Antibody variants against pyridoxamine 5'-phosphate oxidase

The target is pyridoxamine 5'-phosphate oxidase from Actinomycetes: MDLDQARDVLRSQHRAVFSAMKSDGTPSMSPVLVALDDNGDVLVSTRATAYKTKQVQRDPRVWLCVLPDSFFGRWIQIAGTATVVPLPEAMDLLVAYYRTISGEHPDWNEYRASMEREQRVVLRIALTGAGPDRTG

The starting Fv, with its heavy (HC) and light (LC) chains each numbered sequentially: VH: EVQLVQSGAEVKKPGASVKVSCKASGYGFRYSYIHWVRQAPGQGLEWIGYIKLKDGSTTYRRKFQGRVTMTADTSTSTVYMELSSLRSEDTAVYYCARSLPFEPYLGYWGQGTLVTVSS VL: DVQVTQSPSSLSASVGDRVTITCRSSQSLYNWLEVDALSWYLHKPGKAPQLLIYEAPFRASGVPDRFSGSGSGTDFTLTISSLQPEDFATYYCQQYYSTPWTFGQGTKVEIK

This is the structural model for those sequences.
């Protein structure tokens, strides 16, 4: 599967399992919501102090299993390299993340205030591989 | 500027049904969850369930399953909660409240609707 | 189901007093978003409940800074640092970790 096919799936499927490397060399796995940005990168919203953030800062390699809405639906696996984007630079990405997944927020000023209050960051993931590796 | 306006008080007999409306104003109606919460006299708050407006799916507290139905009319931005087979124990103030996908706490509430069930 | 239990069920206090209310959950409320799924509400007769605190420590918009939330996991606290006349009400904690959503039994704060 090439990256553009993976991006087609990511435009409509937001539920995923996120994996990064723990300090002991074993993988972590946790549920996340993902959004594809206009540049073809995958965004994950998290807190600055989250384990995902610390793990990515130590080792930027990440993996996502993007899940279907139904049990028998289409799924993909992606590999990528994550960068932590902090506030204030993260704010426009946090707005785009919410809008892509959930649509318009009823009060964007309050949303922005809450992102600052909660010290949210964005994991920006550049895609490096996709699968299952099926051609045709 | 989100407002939830509920229908007026109701008086019902045991065995009847009641249908309470909750009209939402404000941006993003279809992206919301509408919850129903009641308070019987002298009691605390009790969650009944919610409807997800994006797809109409519902989740009800088990004690209400089979008696409660939540529906939405997107053309009027109105949610309905119908409770059937009413008992005197169902006498309560019924509130609708809104949450959002990443904000599941109940930030906005309707004014409440008193439903009285008496013979 | 996740149960939350408040203490005390009622208390009497004077204007200016520091008031502390606790909420204990039957299991950890720390969720996959790495937040505690616990909120606090103020409720006065004849009025809708009002959100005070969400995700354990965060004040909702417009809530005075005399209200603060703390705690994590299973044990949570709402503190009113200097009680005002408008704060005489019933307070509820609520978990939103998993359905069914559940409220504590309430804590009635009365004028002494």
């Amino acid at each position: 599967m090439d990256l553009d096919q993976a991006r087609d799936v990511l435009r409509s499927q937001h539920r995923a399992v996120f994996s990064a490397m723990k300090s002991d060399g074993t993988p972590s796995m946790s549920p996340v919501l993902v959004a594809l940005d206009d540049n073809g990168d995958v965004l994950v919203s998290t807190r600055a102090t989250a384990y995902k953030t610390k793990q990515v800062q130590r080792d930027p390699r990440v993996w996502l299993c993007v899940l279907p809405d139904s049990f028998f639906g289409r799924w993909i696996q992606i590999a990528g390299t994550a960068t932590v984007v902090p506030l204030p630079e993260a704010m426009d990405l946090l707005v785009a993340y919410y809008r892509t997944i959930s649509g318009e927020h009823p009060d964007w000023n309050e949303y922005r205030a809450s992102m600052e209050r909660e010290q949210r960051v964005v994991l920006r993931i550049a895609l490096t591989g996709a699968g299952p590796d099926r051609t045709g | 500027e989100v407002q939830l306006v509920q229908s007026g008080a109701e008086v019902k007999k045991p065995g009847a049904s009641v249908k309470v409306s909750c009209k939402a104003s404000g941006y993003g109606f279809r992206y919301s969850y509408i919850h129903w919460v009641r308070q019987a006299p002298g009691q605390g708050l009790e969650w009944i369930g919610y409807i997800k407006l994006k797809d109409g799916s519902t989740t009800y507290r088990r004690k209400f399953q089979g008696r409660v139905t939540m529906t939405a009319d997107t053309s009027t931005s109105t949610v309905y909660m119908e409770l059937s087979s009413l008992r005197s124990e169902d006498t309560a103030v019924y509130y609708c409240a809104r949450s959002l996908p990443f904000e599941p706490y109940l930030g906005y509430w309707g004014q409440g609707t008193l439903v009285t069930v008496s013979s | 189901d996740v149960q939350v239990t408040q203490s005390p069920s009622s208390l009497s206090a004077s204007v200016g007093d520091r008031v502390t209310i606790t909420c204990r959950s039957s299991q950890s409320l720390y969720n996959w978003l790495e937040v505690d799924a616990l909120s606090w509400y103020l409720h006065k007769p004849g009025k809708a409940p009002q959100l005070l605190i969400y995700e354990a420590p965060f004040r909702a918009s417009g809530v005075p800074d005399r209200f603060s939330g703390s705690g994590s996991g299973t044990d949570f606290t709402l503190t009113i640092s200097s009680l005002q006349p408008e704060d005489f009400a019933t307070y509820y904690c609520q978990q939103y970790y998993s359905t069914p959503w559940t409220f504590g039994q309430g804590t009635k704060v009365e004028i002494k």

All structures here are computed rather than measured, so read every effect on binding as a prediction.

LC E34 in CDR-L1 forms a salt bridge with target K52, and framework LC Y54 hydrogen-bonds to target R117 and E118. Is the LC E34F + LC Y54R variant worth pursuing for binding? No, it is predicted to bind worse than the start. Phenylalanine rests against target T46, R47 and K52 but cannot pair charges. Arginine pairs with target E118 while approaching the positive R117. Either the lost bridge or that repulsion could be responsible.

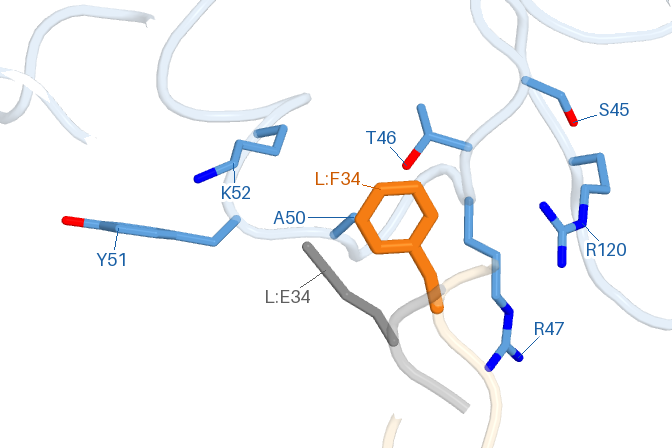
LC E34F near target R47 and K52, with the old side chain gray, the new one orange and target residues blue. Throughout, dashed lines are the polar contacts of just the one model drawn; the text follows the consensus of the predictions, so the two can differ.

HC Y31 lies against target S102 and G103, HC E103 hydrogen-bonds to target H105, and LC V35 grazes target R47 and R120. If we swap in HC Y31N + HC E103M + LC V35D, does the binder hold on any differently? Yes, its predicted hold loosens. Asparagine bonds to the target's E104 backbone, and aspartate pairs with both arginines. Methionine only packs against target H105 and Y111, so the lost hydrogen bond may outweigh those gains.

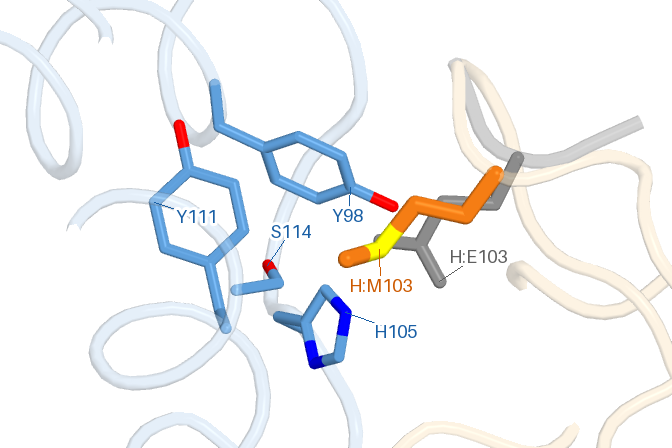
HC E103M beside target H105 and Y111.

Could HC Y27L, replacing a CDR-H1 ring that rests on target E104, weaken the interaction? Unlikely; predicted binding stays similar, and the start remains the running best. Leucine meets target P106 while HC Y31 picks up target E104, perhaps an even trade.

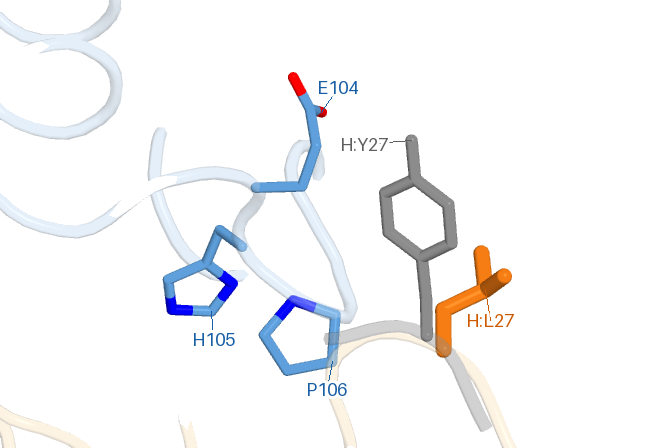
HC Y27L along target E104, H105 and P106.

HC Y31 contacts target S102 and G103, and HC L100 in CDR-H3 covers target H105 and P106. In which direction does HC Y31W + HC L100S push binding? Sharply downward, by prediction. No reliable bound arrangement emerges, so there are no contacts to interpret. Crowding by tryptophan and loss of leucine's nonpolar surface are both plausible causes.

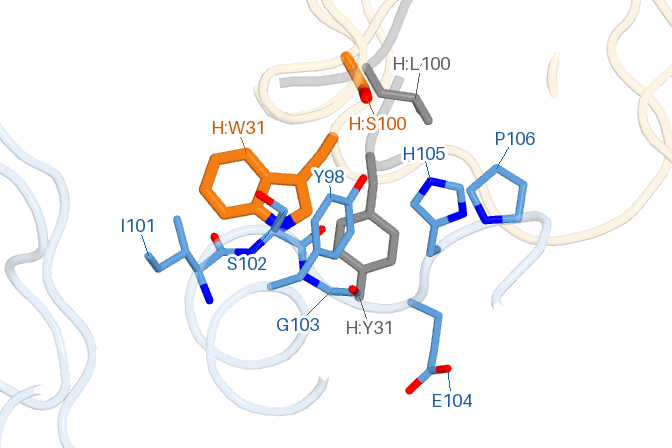
HC Y31W + HC L100S laid onto the earlier design's pose, near target S102, H105 and P106.

HC Y31 still sits on target S102 and G103, while LC P57 in CDR-L2 has no steady partner. Is HC Y31N + LC P57E worth pursuing? Yes, it is predicted to bind better and becomes the running best. Asparagine hydrogen-bonds to the target's S102 backbone, and glutamate brushes target R47. A small amide may suit this stretch of backbone better than a ring.

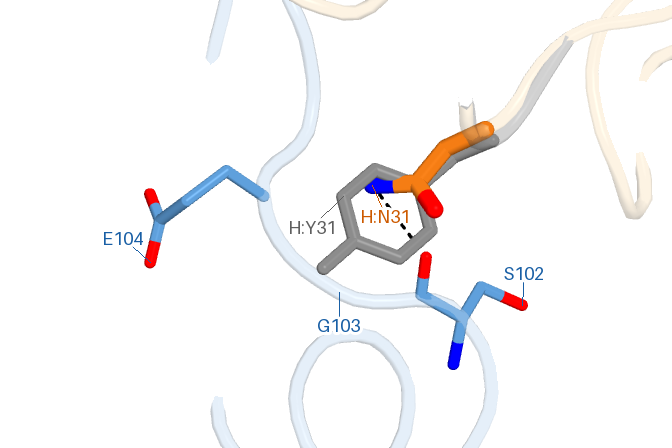
HC Y31N beside target S102, G103 and E104.

If we swap in LC Y30F, at a CDR-L1 position with no lasting target contact, does the binder hold on differently? Yes, its computed hold improves, making this the running best. Phenylalanine settles against target Y51. Dropping the hydroxyl probably makes the ring easier to bury against this aromatic neighbor.

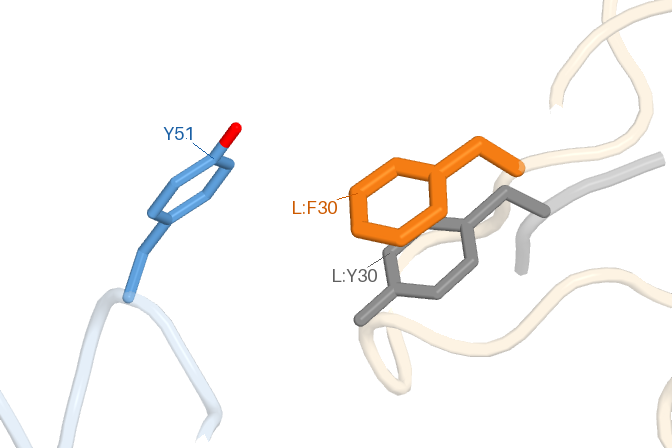
LC Y30F next to target Y51.

HC P101 touches target S102, and LC W32 spans the target strand at P31, V32 and L33. Could HC P101S + LC W32V weaken the interaction? Yes, it is expected to. Serine hardly reaches target S102, valine keeps only target P31, and LC E34 loses target A50 and Y51. Valine seems too small to cover this nonpolar strand.

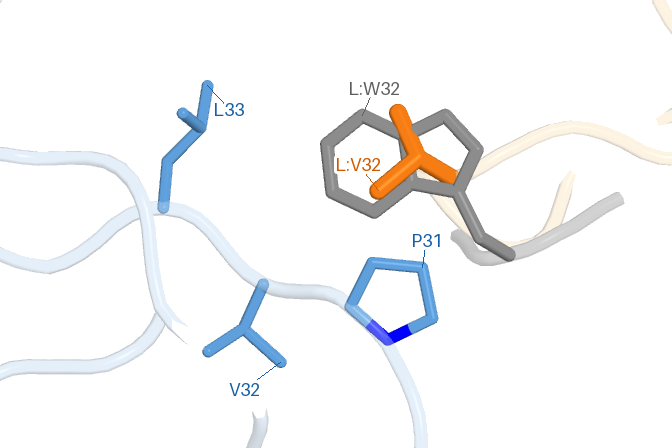
LC W32V against target P31, V32 and L33.

In the running best, HC N31 hydrogen-bonds to the target backbone at S102 and E104. In which direction does HC N31Y push binding? Downward, the prediction says. Tyrosine returns to packing against target S102 and G103. This lone mutation shows that asparagine is favored over tyrosine here, probably for its hydrogen bonds.

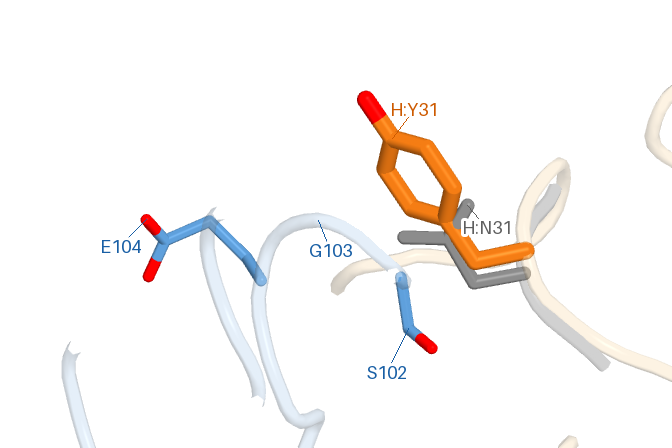
HC N31Y near target S102, G103 and E104.

HC F102 in CDR-H3 nestles among target L33, Y97, Y98 and I101, and LC R59 bonds through its backbone to target R117. Is HC F102R + LC R59W worth pursuing? No, modelled binding is worse. Tryptophan preserves the backbone bond, but arginine retains only target L33. Placing a charge in this hydrophobic patch is the likelier cost.

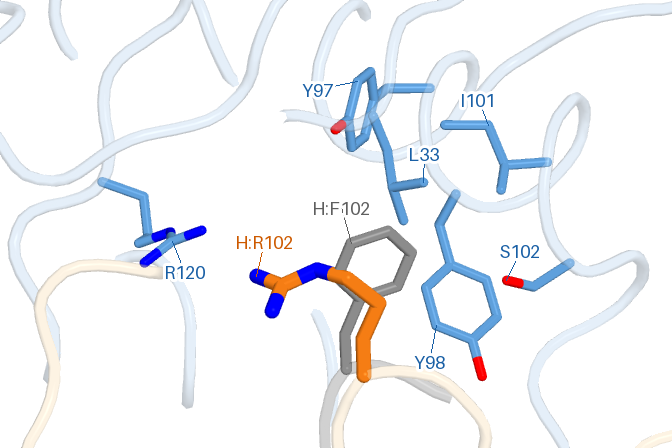
HC F102R among target L33, Y97, Y98 and I101.

HC P101 leans on target S102, HC F102 occupies that hydrophobic patch, and HC Y105 has no stable contact. If we swap in HC P101S + HC F102L + HC Y105R, does the hold change? Yes, it is predicted to tighten, and all three join the running best. Serine hydrogen-bonds to target S102 and, through its backbone, to target Y98. Leucine keeps target L33 and Y98, while arginine just reaches target S114 and E118. HC N31 trades its backbone partners for target Y98. The new polar network may explain the gain, though no mutation is isolated.

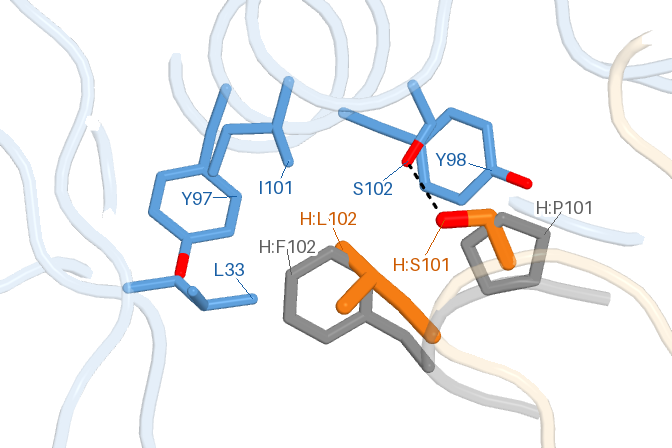
HC F102L + HC P101S near target L33, Y98 and S102.

HC N31 now bonds to target Y98, and LC F58 in CDR-L2 lies against target R47, R117 and E118. Could HC N31R + LC F58V weaken the interaction? Unlikely; computed binding is about the same, and the running best stands. Arginine finds the target's S102 backbone, perhaps replacing the lost bond, and valine still covers target R117 and E118.

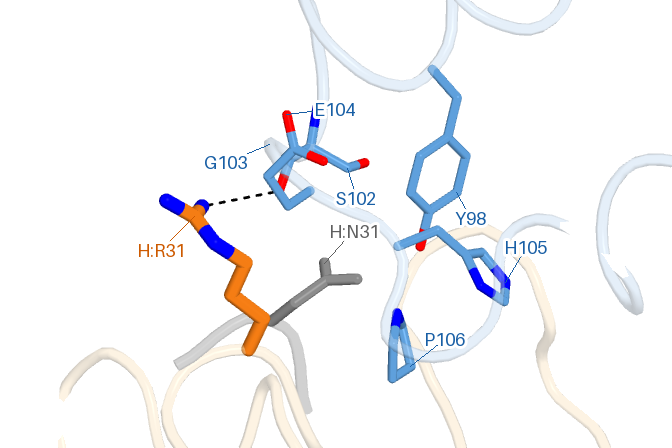
HC N31R beside target Y98, S102 and G103.

With HC N31 bonded to target Y98 and HC L102 touching target L33 and Y98, in which direction does HC N31Y + HC L102I push binding? Downward, by prediction. Tyrosine again lies on target S102 and G103, isoleucine exchanges target L33 for I101, and HC S101 loses its backbone bond to target Y98. Tyrosine has already proved unfavorable alone, so isoleucine's share is unclear.

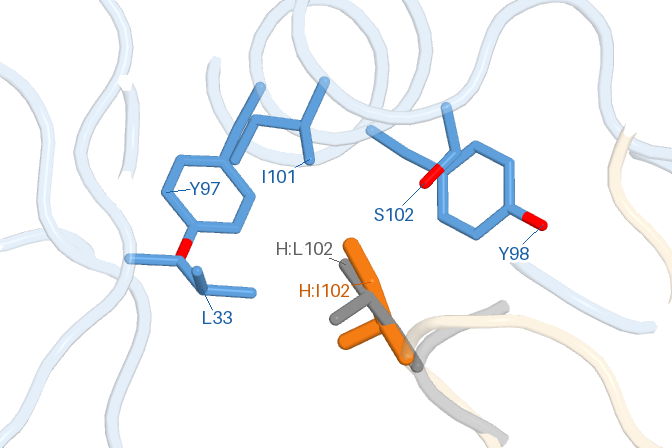
HC L102I among target L33, Y98 and I101.

LC L33 in CDR-L1 has no steady partner, while LC F58 meets target R47, R117 and E118. Is LC L33Q + LC F58V worth pursuing? Yes, predicted binding improves, and this becomes the running best. Glutamine skims target R47 and R120, and valine keeps target R117 and E118. LC E55 gains packing against target E118, but LC E57 loses a salt bridge to target R47. Glutamine may suit these charged surroundings better than leucine, though the contacts offer no clear explanation.

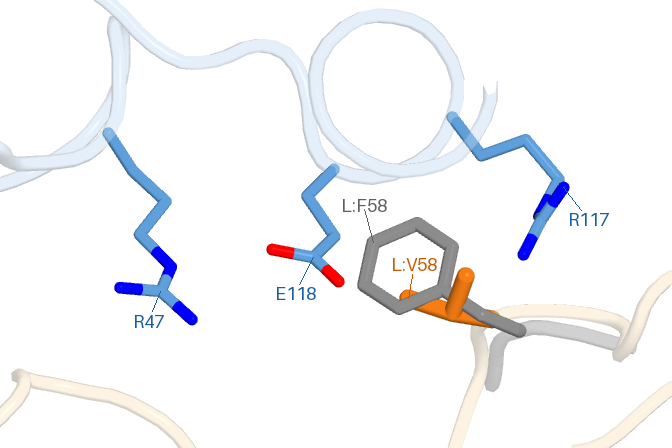
LC F58V near target R47, R117 and E118.

HC S101 hydrogen-bonds to target Y98 and S102, and HC R105 pairs with target E118, close to target R117. If we swap in HC S101T + HC R105E, does the binder hold on differently? Yes, it is expected to lose some grip. Threonine keeps the backbone bond but merely packs against target S102, and glutamate finds no steady partner. Losing a hydrogen bond and a salt bridge probably accounts for the decline.

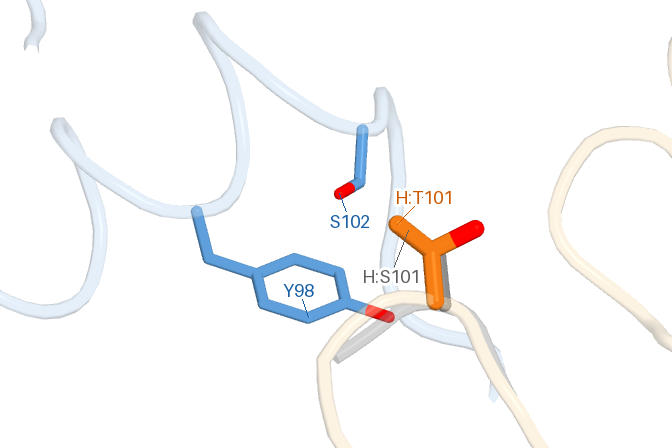
HC S101T beside target Y98 and S102.

HC Y27 grazes target P106, LC E34 engages the target's Y51 and K52 backbone and the K52 charge, and LC Y54 bonds to target R117 and E118. Could HC Y27N + LC E34A + LC Y54F weaken the interaction? Yes, the predicted loss is large. The variant has no dependable modelled placement. Both LC mutations remove hydrogen-bonding groups, which may release two anchors at once.

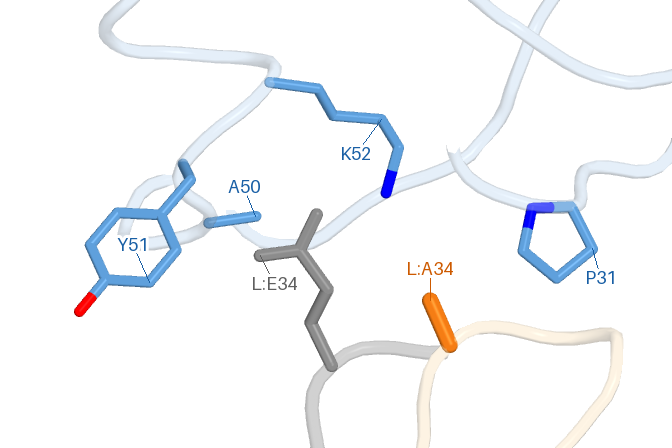
LC E34A near target A50, Y51 and K52.

HC L100 covers target H105 and P106, HC R105 pairs with target E118, and LC Q33 skims target R47 and R120. In which direction does HC L100Q + HC R105Y + LC Q33W push binding? Steeply downward, as computed. Glutamine keeps only target P106, tyrosine scarcely reaches target E118, and tryptophan has no lasting contact. The lost packing and charge pairing apparently outweigh new salt bridges from LC E55 and LC E57.

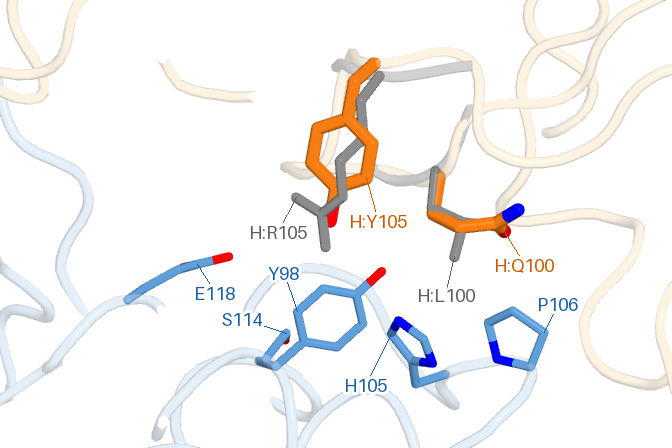
HC L100Q + HC R105Y near target H105, P106 and E118.

HC R98 brushes target P106, LC E34 grips target Y51 and K52, and LC E55 pairs with target R47. Is HC R98M + LC E34F + LC E55N worth pursuing? No, it is predicted to bind far worse. Methionine loses contact, asparagine only grazes target E118, and phenylalanine lies against target S30 and K52 with a backbone bond to target R47. Two salt bridges disappear, a likely cause, and HC S101 also loses its bond to target Y98.

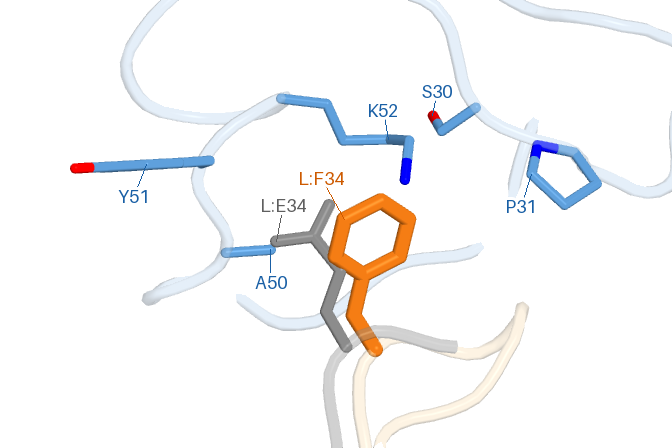
LC E34F beside target S30, Y51 and K52.

Which design is best overall? It carries HC Y31N + P101S + F102L + Y105R and LC Y30F + L33Q + P57E + F58V. It is predicted to bind far better than the start, with a confidently modelled interface.

Its sequence: VH: EVQLVQSGAEVKKPGASVKVSCKASGYGFRNSYIHWVRQAPGQGLEWIGYIKLKDGSTTYRRKFQGRVTMTADTSTSTVYMELSSLRSEDTAVYYCARSLSLEPRLGYWGQGTLVTVSS VL: DVQVTQSPSSLSASVGDRVTITCRSSQSLFNWQEVDALSWYLHKPGKAPQLLIYEAEVRASGVPDRFSGSGSGTDFTLTISSLQPEDFATYYCQQYYSTPWTFGQGTKVEIK

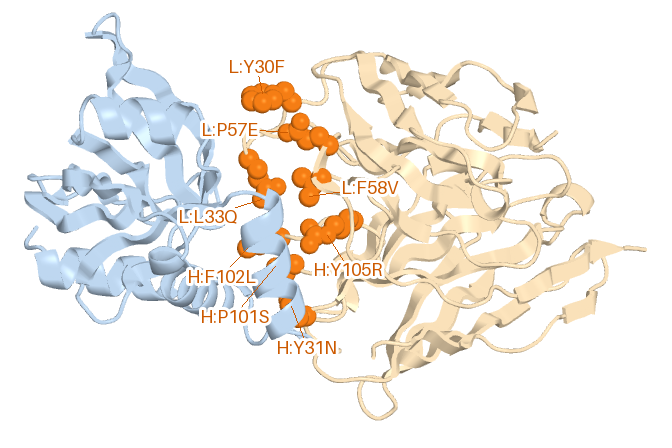
The whole final complex, with the target pale blue, the binder pale orange and side chains that differ from the start as orange spheres.

What does this target want from a binder? On the heavy chain, the predictions favor small hydrogen-bonding residues, HC N31 and HC S101, facing target Y98 and S102. They favor nonpolar HC L100 on target H105 and P106, and HC L102 on target L33 and Y98. HC E103 supplies a hydrogen bond to target H105, and HC R105 a positive charge for target E118.

On the light chain, they favor aromatic LC F30 on target Y51 and broad LC W32 across the target strand. Acidic LC E34 and LC E55 answer target K52 and R47, while the LC Y54 hydroxyl and compact LC V58 meet target R117 and E118.

The predictions argue against large rings at HC 31, polar replacements at HC 100, a charge at HC 102, shrinking LC W32 and removing the acid at LC 34. Only the preferences for HC N31 and LC F30 over tyrosine rest on single mutations; the others are inferred from combined changes.